Reshaping a minibinder for a Ruficoccus DUF1320 protein

The surface covered by this binder had two neighboring parts: a short helix with a loop at either end, and a longer loop running into another helix. Together they offered a mix of charged groups, small polar side chains and exposed hydrophobic ones. They belong to a DUF1320 domain-containing protein from Ruficoccus.

The target sequence: MTNWIHLTEADLRPHLNAAQVETLLSRPNRSGPSDPLLSVLDETVSRIRTDIRTQDTNILSEDEATIPPELKRTACQLAVATLPGRIRGFLLSEQQEEAADEAEEVLSRIREGDLPVRLPSTPQKSPDVRTEFGVEVTRKRTQRLSGSQLNGL

The starting binder, a 72-residue minibinder: SIFEALGFNVEEQFIYMTFLSVLSLEEKGLDREADRIAELGRRILKDYFRTGDEERLRASAEEFVRIWEALQ

Modelled complex:
Amino acid sequence: MTNWIHLTEADLRPHLNAAQVETLLSRPNRSGPSDPLLSVLDETVSRIRTDIRTQDTNILSEDEATIPPELKRTACQLAVATLPGRIRGFLLSEQQEEAADEAEEVLSRIREGDLPVRLPSTPQKSPDVRTEFGVEVTRKRTQRLSGSQLNGL
Amino acid sequence: SIFEALGFNVEEQFIYMTFLSVLSLEEKGLDREADRIAELGRRILKDYFRTGDEERLRASAEEFVRIWEALQ
Repeated sequence: MTNWIHLTEADLRPHLNAAQVETLLSRPNRSGPSDPLLSVLDETVSRIRTDIRTQDTNILSEDEATIPPELKRTACQLAVATLPGRIRGFLLSEQQEEAADEAEEVLSRIREGDLPVRLPSTPQKSPDVRTEFGVEVTRKRTQRLSGSQLNGL
Repeated sequence: SIFEALGFNVEEQFIYMTFLSVLSLEEKGLDREADRIAELGRRILKDYFRTGDEERLRASAEEFVRIWEALQ
């Protein structure tokens, strides 16, 4: 079990070049209620938690704003790759485009159950889906992922 | 240039120039023009990724500025 972490603006800094850092410092609505960077961070966390939940055997942390610490790099790569859609004129480096593909593959493996996720120290309460007719009822669904259902990137 | 004074390499200079150019158009309410300049910046930078040709990137940046000036 481990403490899940918040994704912060400071976490992105190692994943950005100097020009991109200056771009973020000058972004519209910075630190305002519609700050595009804060929106990207929130959506990235939400996306990752949704992918983790695809496997019923995974348990999410109670704090909805947190992710497993082992996914911090993946989250940063995805957040950076989402910025061009939210900050007009933000351009990615070639390495960042490649990093986005790597991050998507990690999340694909989590959705498929091929990559384990560490249990949180403060788990959400799991709904009881057990029925009277089953010894253990876990809703088991084979989900076919289509490329058209991937958002962003 | 001011971008060289910031210590940016040519790629970083073009990245930041594109952002500032788009922001300038946005502040004037020229959203269609801002979208056009953002797309032009993306195409030029992707071409640089393919060629590695710094001289070509600098020439493209000069044309980018002329187009940006004409849109205002």

All structures and binding effects here were computed, and none has been tested experimentally.

The binder's second helix lay against the target's short helix, around A19 and T23, and reached across to the target's R88 and L91. Its third helix followed the target from R88 to E97. Each variant was built on and compared with the best design so far, which I call the template.

Carrying E12R, the binder was predicted to bind far worse than the template. Its E12 had rested against the target's N17 and A19 and hydrogen-bonded to the backbone of A18. With arginine, no reliable pose emerged. Glutamate can accept a hydrogen bond from the exposed backbone at the start of a helix, which a long, positive arginine is ill suited to do.

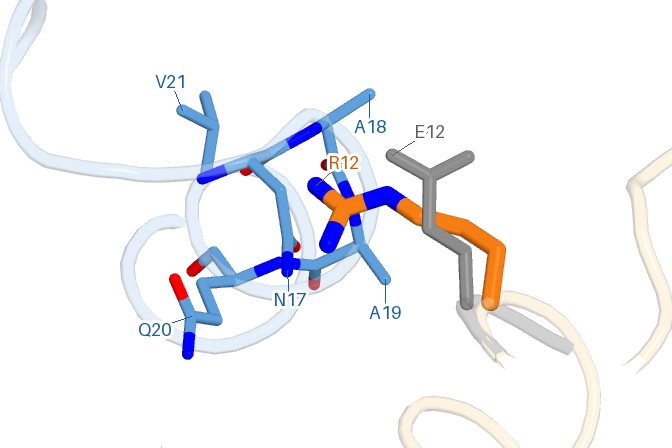
E12R overlaid on the template's pose near target N17, A18 and A19, with the old side chain gray, the new one orange and target residues blue. These views use one predicted model apiece and draw its polar contacts as dashes; the text goes by what most predictions agree on, which may be fewer bonds.

F19Y looked like a large impairment in the model. The binder's F19 had packed against the target's T23, S26 and I87. Tyrosine kept T23 and I87 and hydrogen-bonded to the backbone of S26, but the pose shifted and the binder's Y16 lost touch with T23. Making room for the hydroxyl may have cost more than the new bond returned.

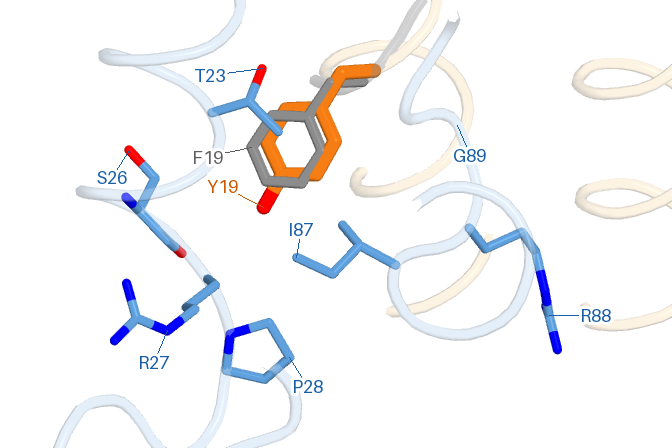
F19Y beside target T23, S26 and I87.

For E11S, the predicted change in binding was a large decrease. The binder's E11 only grazed the target's S93, yet the serine variant could not be placed with confidence. So faint a contact does not explain the result.

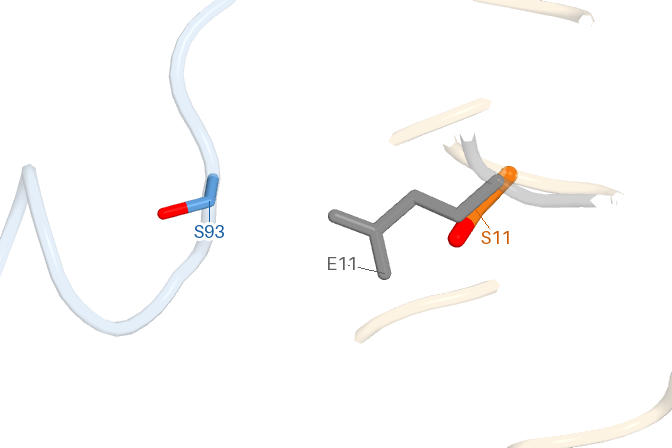
E11S overlaid on the template's pose near target S93.

My read of the prediction for E26I was a large loss in affinity. The binder's E26 had lain against the target's R88 and formed a salt bridge with it, while isoleucine gave no dependable pose. A branched hydrocarbon cannot pair with arginine's charge, which probably mattered.

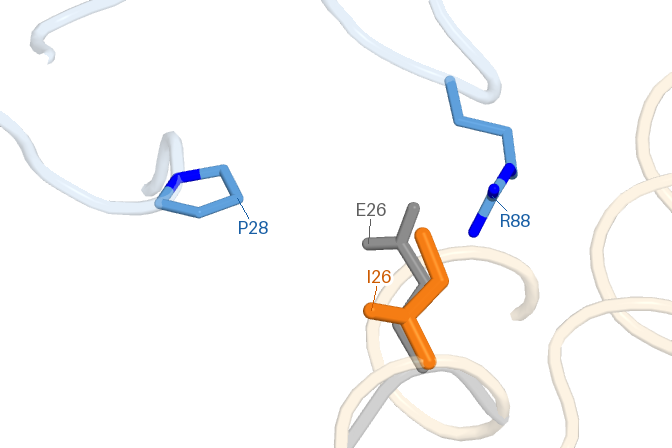
E26I overlaid on the template's pose near target P28 and R88.

With F19Q, E26N and D31F together, the binder was expected to bind far worse. The model found no convincing complex. This variant removed the ring facing the target's T23 and I87 and two salt bridges to R88, so the blame cannot be divided.

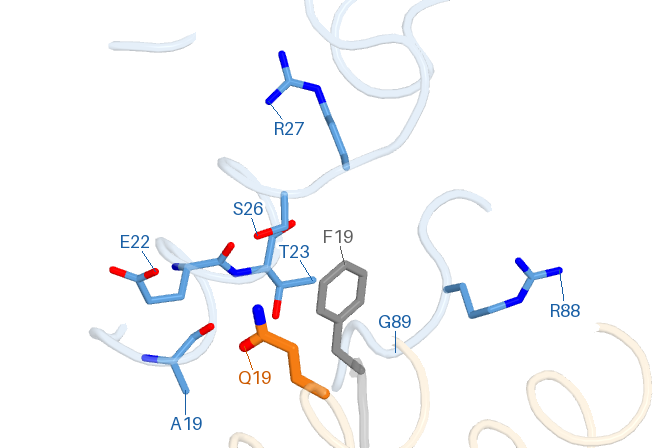
F19Q with target T23, S26 and R88.

E12R, D35E and F49L amounted to a probable severe impairment in the model, with no trustworthy pose. The binder's D35 had paired with the target's R88, and F49 had covered S93 and E94. E12R had done similar damage alone, so this said little about its companions.

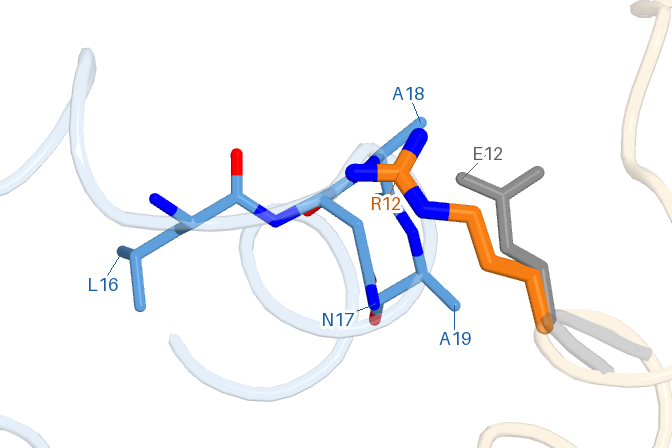
E12R overlaid on the template's pose near target N17, A18 and A19.

Computed binding for E26Q fell sharply, and the pose again became uncertain. Glutamine is nearly glutamate's shape but has no charge to offer the target's R88. That suggests the salt bridge, more than the packing, was what the binder's position 26 supplied.

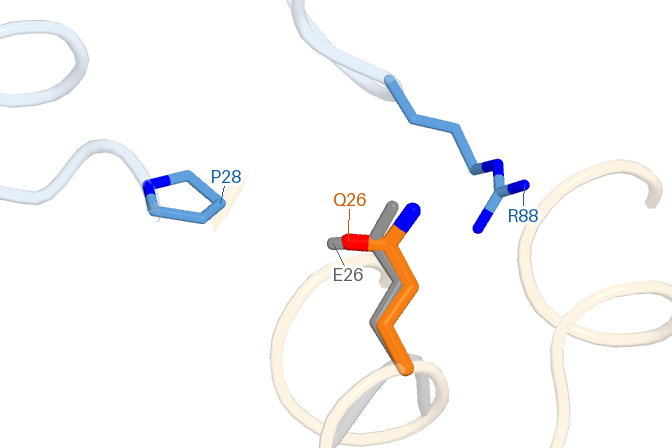
E26Q overlaid on the template's pose near target P28 and R88.

I read F19L as a large predicted loss in affinity. Instead of meeting the target's T23, S26 and I87, the leucine landed on E102 and E105 in a different pose altogether. Hydrophobicity alone was apparently not enough, and a broad, flat ring may be needed to hold the original placement.

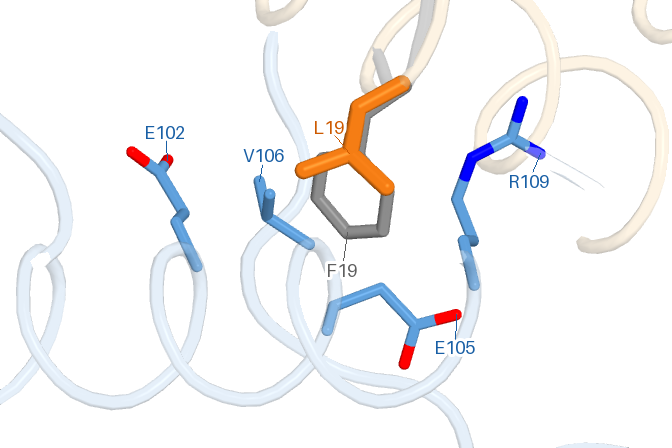
F19L near target E102 and E105, with the old binder overlaid on the new pose.

Carrying F49N, the binder was predicted to bind better than the template. Phenylalanine had covered the target's S93 and E94, whereas asparagine touched only E94, and the binder's K46 lost its salt bridge to E97. Contacts were lost, so they do not explain the gain, though a small amide may suit this polar patch better than a greasy ring. F49N was carried forward.

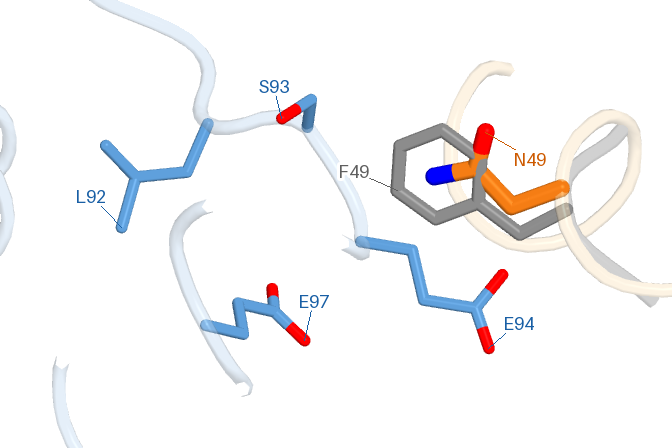
F49N beside target S93, E94 and E97.

E12Q, Y16F and D31E came out as a probable wash in the model. The binder's Q12 kept only the contact with the target's A19, F16 packed on E22 and T23 as tyrosine had, and E31 scarcely reached R88. In this combination, then, the bond to A18 and one salt bridge were dispensable. The template stayed as it was.

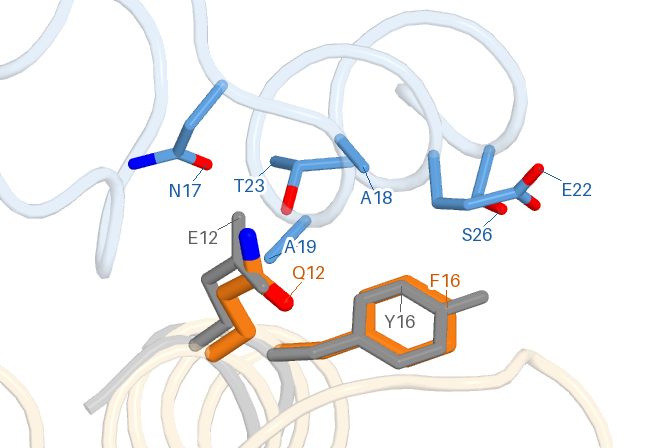
Y16F and E12Q near target N17, A18, A19, E22 and T23.

For I15P, F19Y and K46E, predicted binding dropped steeply, leaving no credible pose. The binder's I15 had touched the target's A19 and L91. Proline could disrupt that binder helix, tyrosine had already shifted the pose once, and E46 would put an acid near the target's E97. Any of these might have contributed.

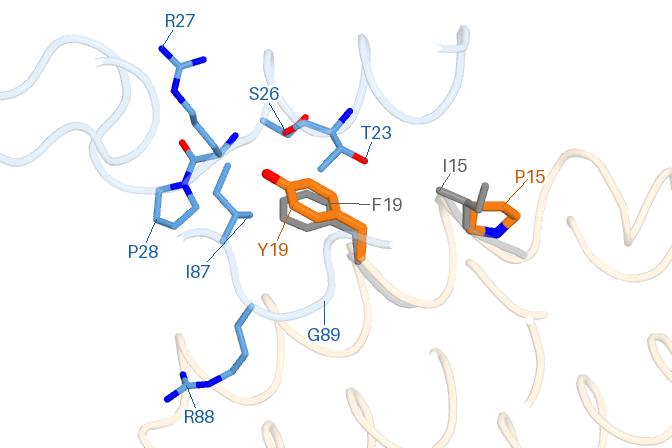
F19Y and I15P overlaid on the template's pose, with target T23, S26 and I87.

My reading of E12N, F19L and D35N was a large modeled loss in affinity. No pose was convincing. The changes shortened the side chain reaching the target's A18, removed the ring against T23 and neutralized a partner of R88. F19L had been very costly alone and may have been enough.

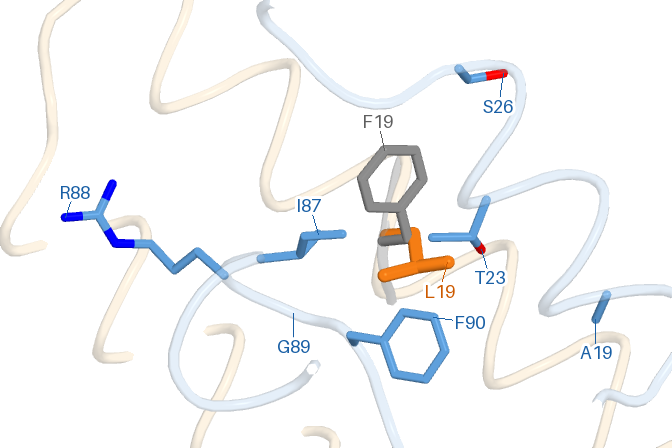
F19L overlaid on the template's pose near target T23, S26 and I87.

With I15Q, Y16F and L45Q, the binder was expected to bind better than the template. Q15 gave up the target's A19 but still packed on L91, and it now hydrogen-bonded to N17 and the L91 backbone, linking both parts of the site. F16 kept E22 and T23, and Q45 extended its packing from L91 to L92. Elsewhere, the binder's L23 met the target's P28, its A38 met R88, and its D31 gained a backbone hydrogen bond with R88.

Glutamine can lie along a leucine while its tip bonds to polar groups, which plausibly helped, though no single change can claim the gain. All three joined F49N in the template.

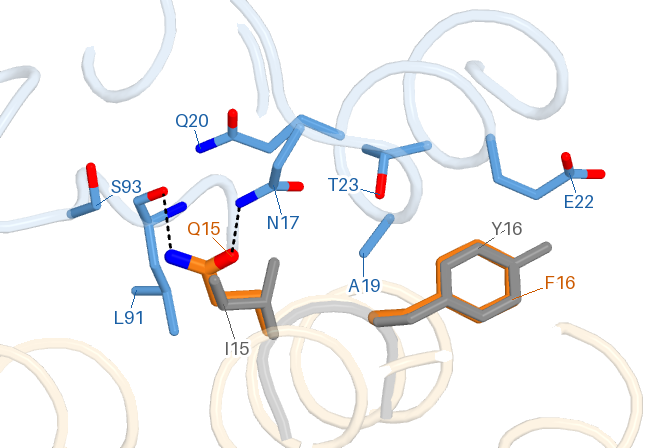
I15Q and Y16F among target N17, E22, T23 and L91.

F16R, D35G and N49Y made for a probable impairment in the model. The binder's R16 traded packing on the target's E22 and T23 for a salt bridge to E22, and G35 gave up the bridge to R88. Y49 kept the contacts that N49 made in this template, packing on S93 and E94 and bonding to the L92 and E94 backbone. The binder's Q45 gained a bond to the target's L92 backbone, but E12 and Q15 lost theirs to A18 and L91, and F19 left P28. The new bonds apparently did not cover the losses.

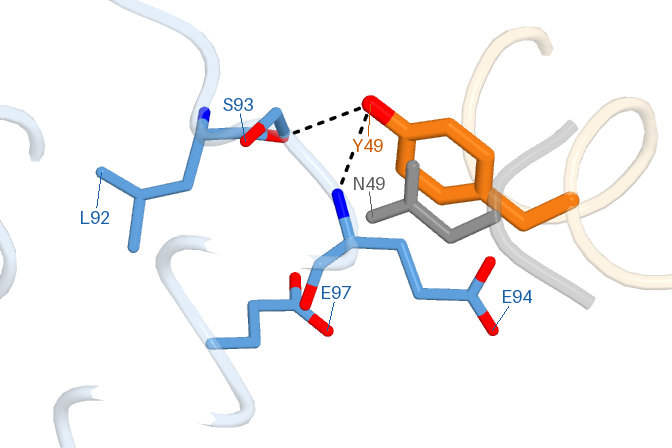
N49Y beside target L92, S93 and E94.

The computed effect of E26N, D31E and N49S was a large decrease in binding. N26 offered the target's R88 only a hydrogen bond, and E31 hardly touched it, so two salt bridges disappeared. S49 held E94 but lost L92 and S93. The binder's R42 gained packing on the target's L91, while Q15 lost its backbone bond there. Given the earlier changes at position 26, I suspect that lost charge, although this variant did not isolate it.

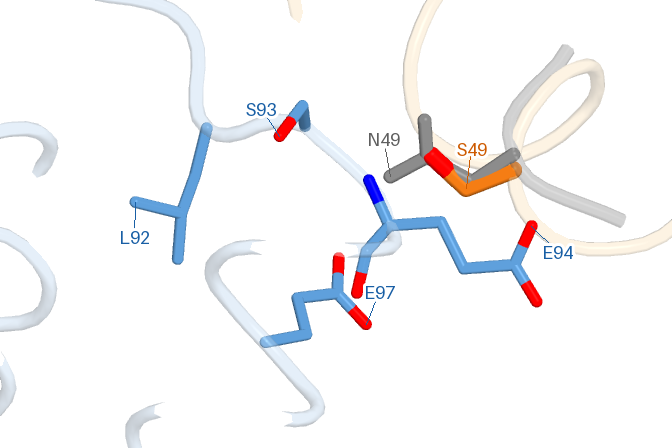
N49S beside target L92, S93 and E94.

My read on F19Y in this template was probably no real difference in predicted affinity. Tyrosine again bonded to the target's S26 backbone and kept T23 and I87. However, both it and the binder's L23 lost P28, and the binder's D31 lost its salt bridge to R88. The revised interface may have been better able to absorb a change that had been so costly earlier. Phenylalanine stayed.

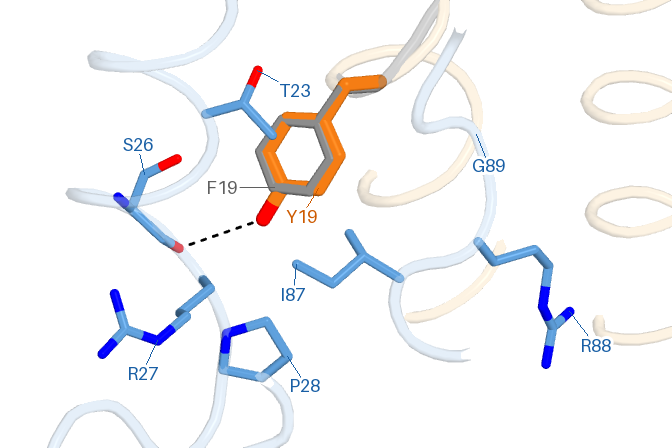
F19Y near target T23, S26, P28 and I87.

Carrying Q15M, A34E and N49P, the binder was predicted to bind far worse, without a reliable pose. Methionine could not replace the bonds from the binder's Q15 to the target's N17 and L91. Glutamate may have crowded R88 where a small alanine had fitted, and proline removed the amide facing L92 and E94. Their separate costs are unknown.

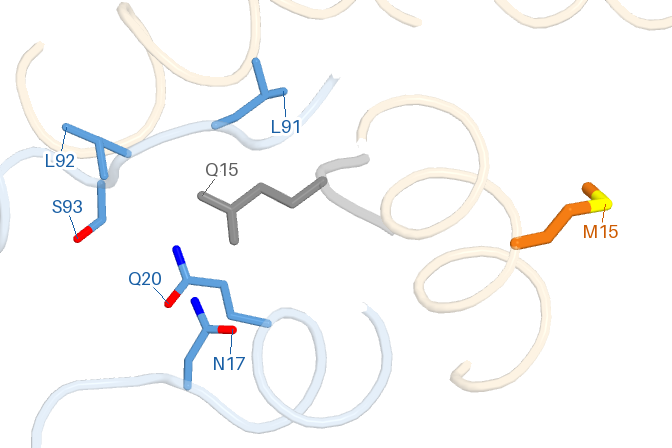
Q15M overlaid on the template's pose near target N17 and L91.

E11D registered as a probable impairment in the model. Both acids merely brushed the target's S93, but the binder's Q15 and D31 lost their backbone bonds with L91 and R88, and its Q45 left L92. The effect seems indirect. Aspartate, like serine, favors helices less than glutamate does, which could account for both results at this position.

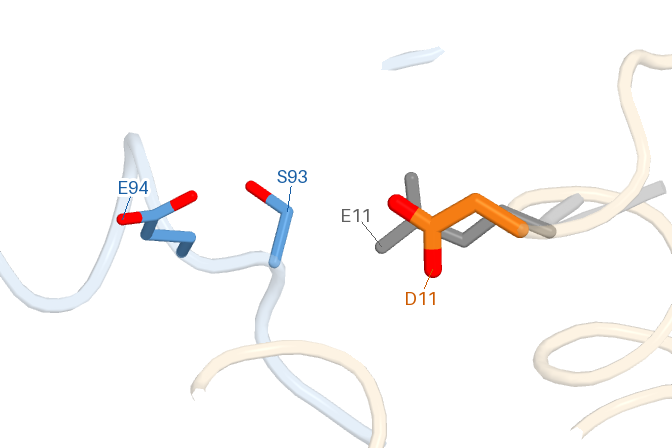
E11D near target S93 and E94.

For D35Y, G41Y and N49Y, the predicted change in binding was a large decrease, with no dependable pose. The binder lost a salt bridge to the target's R88, and a bulky ring replaced the glycine close to L91. Y49 had kept its contacts in an earlier variant, which casts suspicion on the other two without settling the matter.

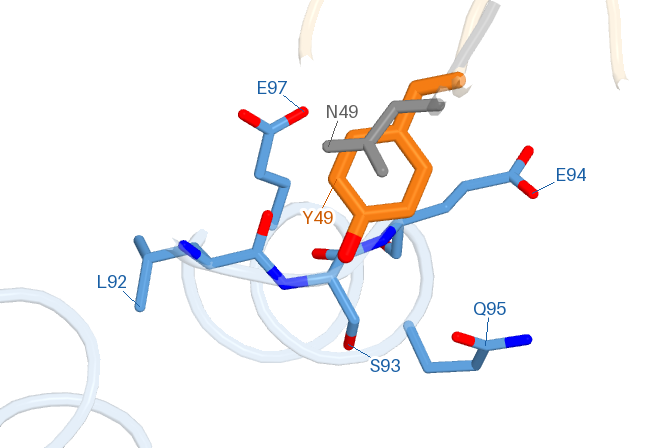
N49Y overlaid on the template's pose near target L92, S93 and E94.

The best design carried I15Q, Y16F, L45Q and F49N. It was predicted to bind far better than the starting binder, with a confidently modeled interface in which the salt bridge from its K46 to the target's E97 was present again.

Its sequence: SIFEALGFNVEEQFQFMTFLSVLSLEEKGLDREADRIAELGRRIQKDYNRTGDEERLRASAEEFVRIWEALQ

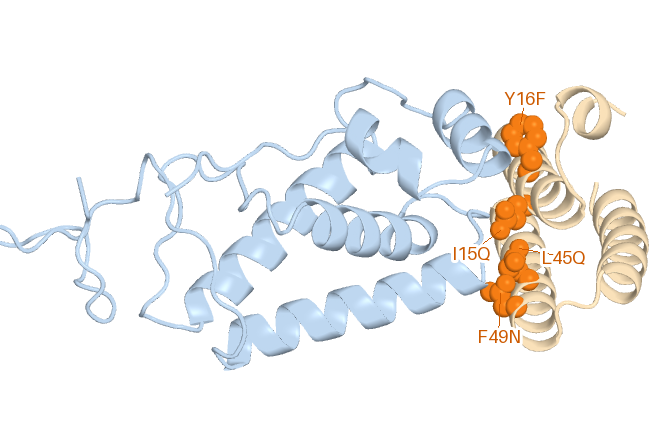
The final complex, with the target pale blue, the binder pale orange and the side chains that differ from the start as orange spheres.

For this target, the predictions favor a cluster of acids around its R88, at binder positions 26, 31 and 35. Glutamate at 26 has the clearest support, and small alanines at 34 and 38 leave the arginine room. They also favor an aromatic ring at binder position 19 against the target's T23, S26, P28 and I87, with phenylalanine safer than tyrosine. Another ring at 16 covers the target's E22 and T23.

Along the target's L91 to E94, the favored design pairs hydrophobic packing from its F14 and T18 with amides at 15, 45 and 49, though only the gain at 49 was isolated. The predictions argue against arginine at binder position 12, leucine at 19, neutral side chains at 26 and shorter ones at 11. Prolines in the interface helices and bulk at 34 or 41 also look risky, but they were tried only alongside other changes.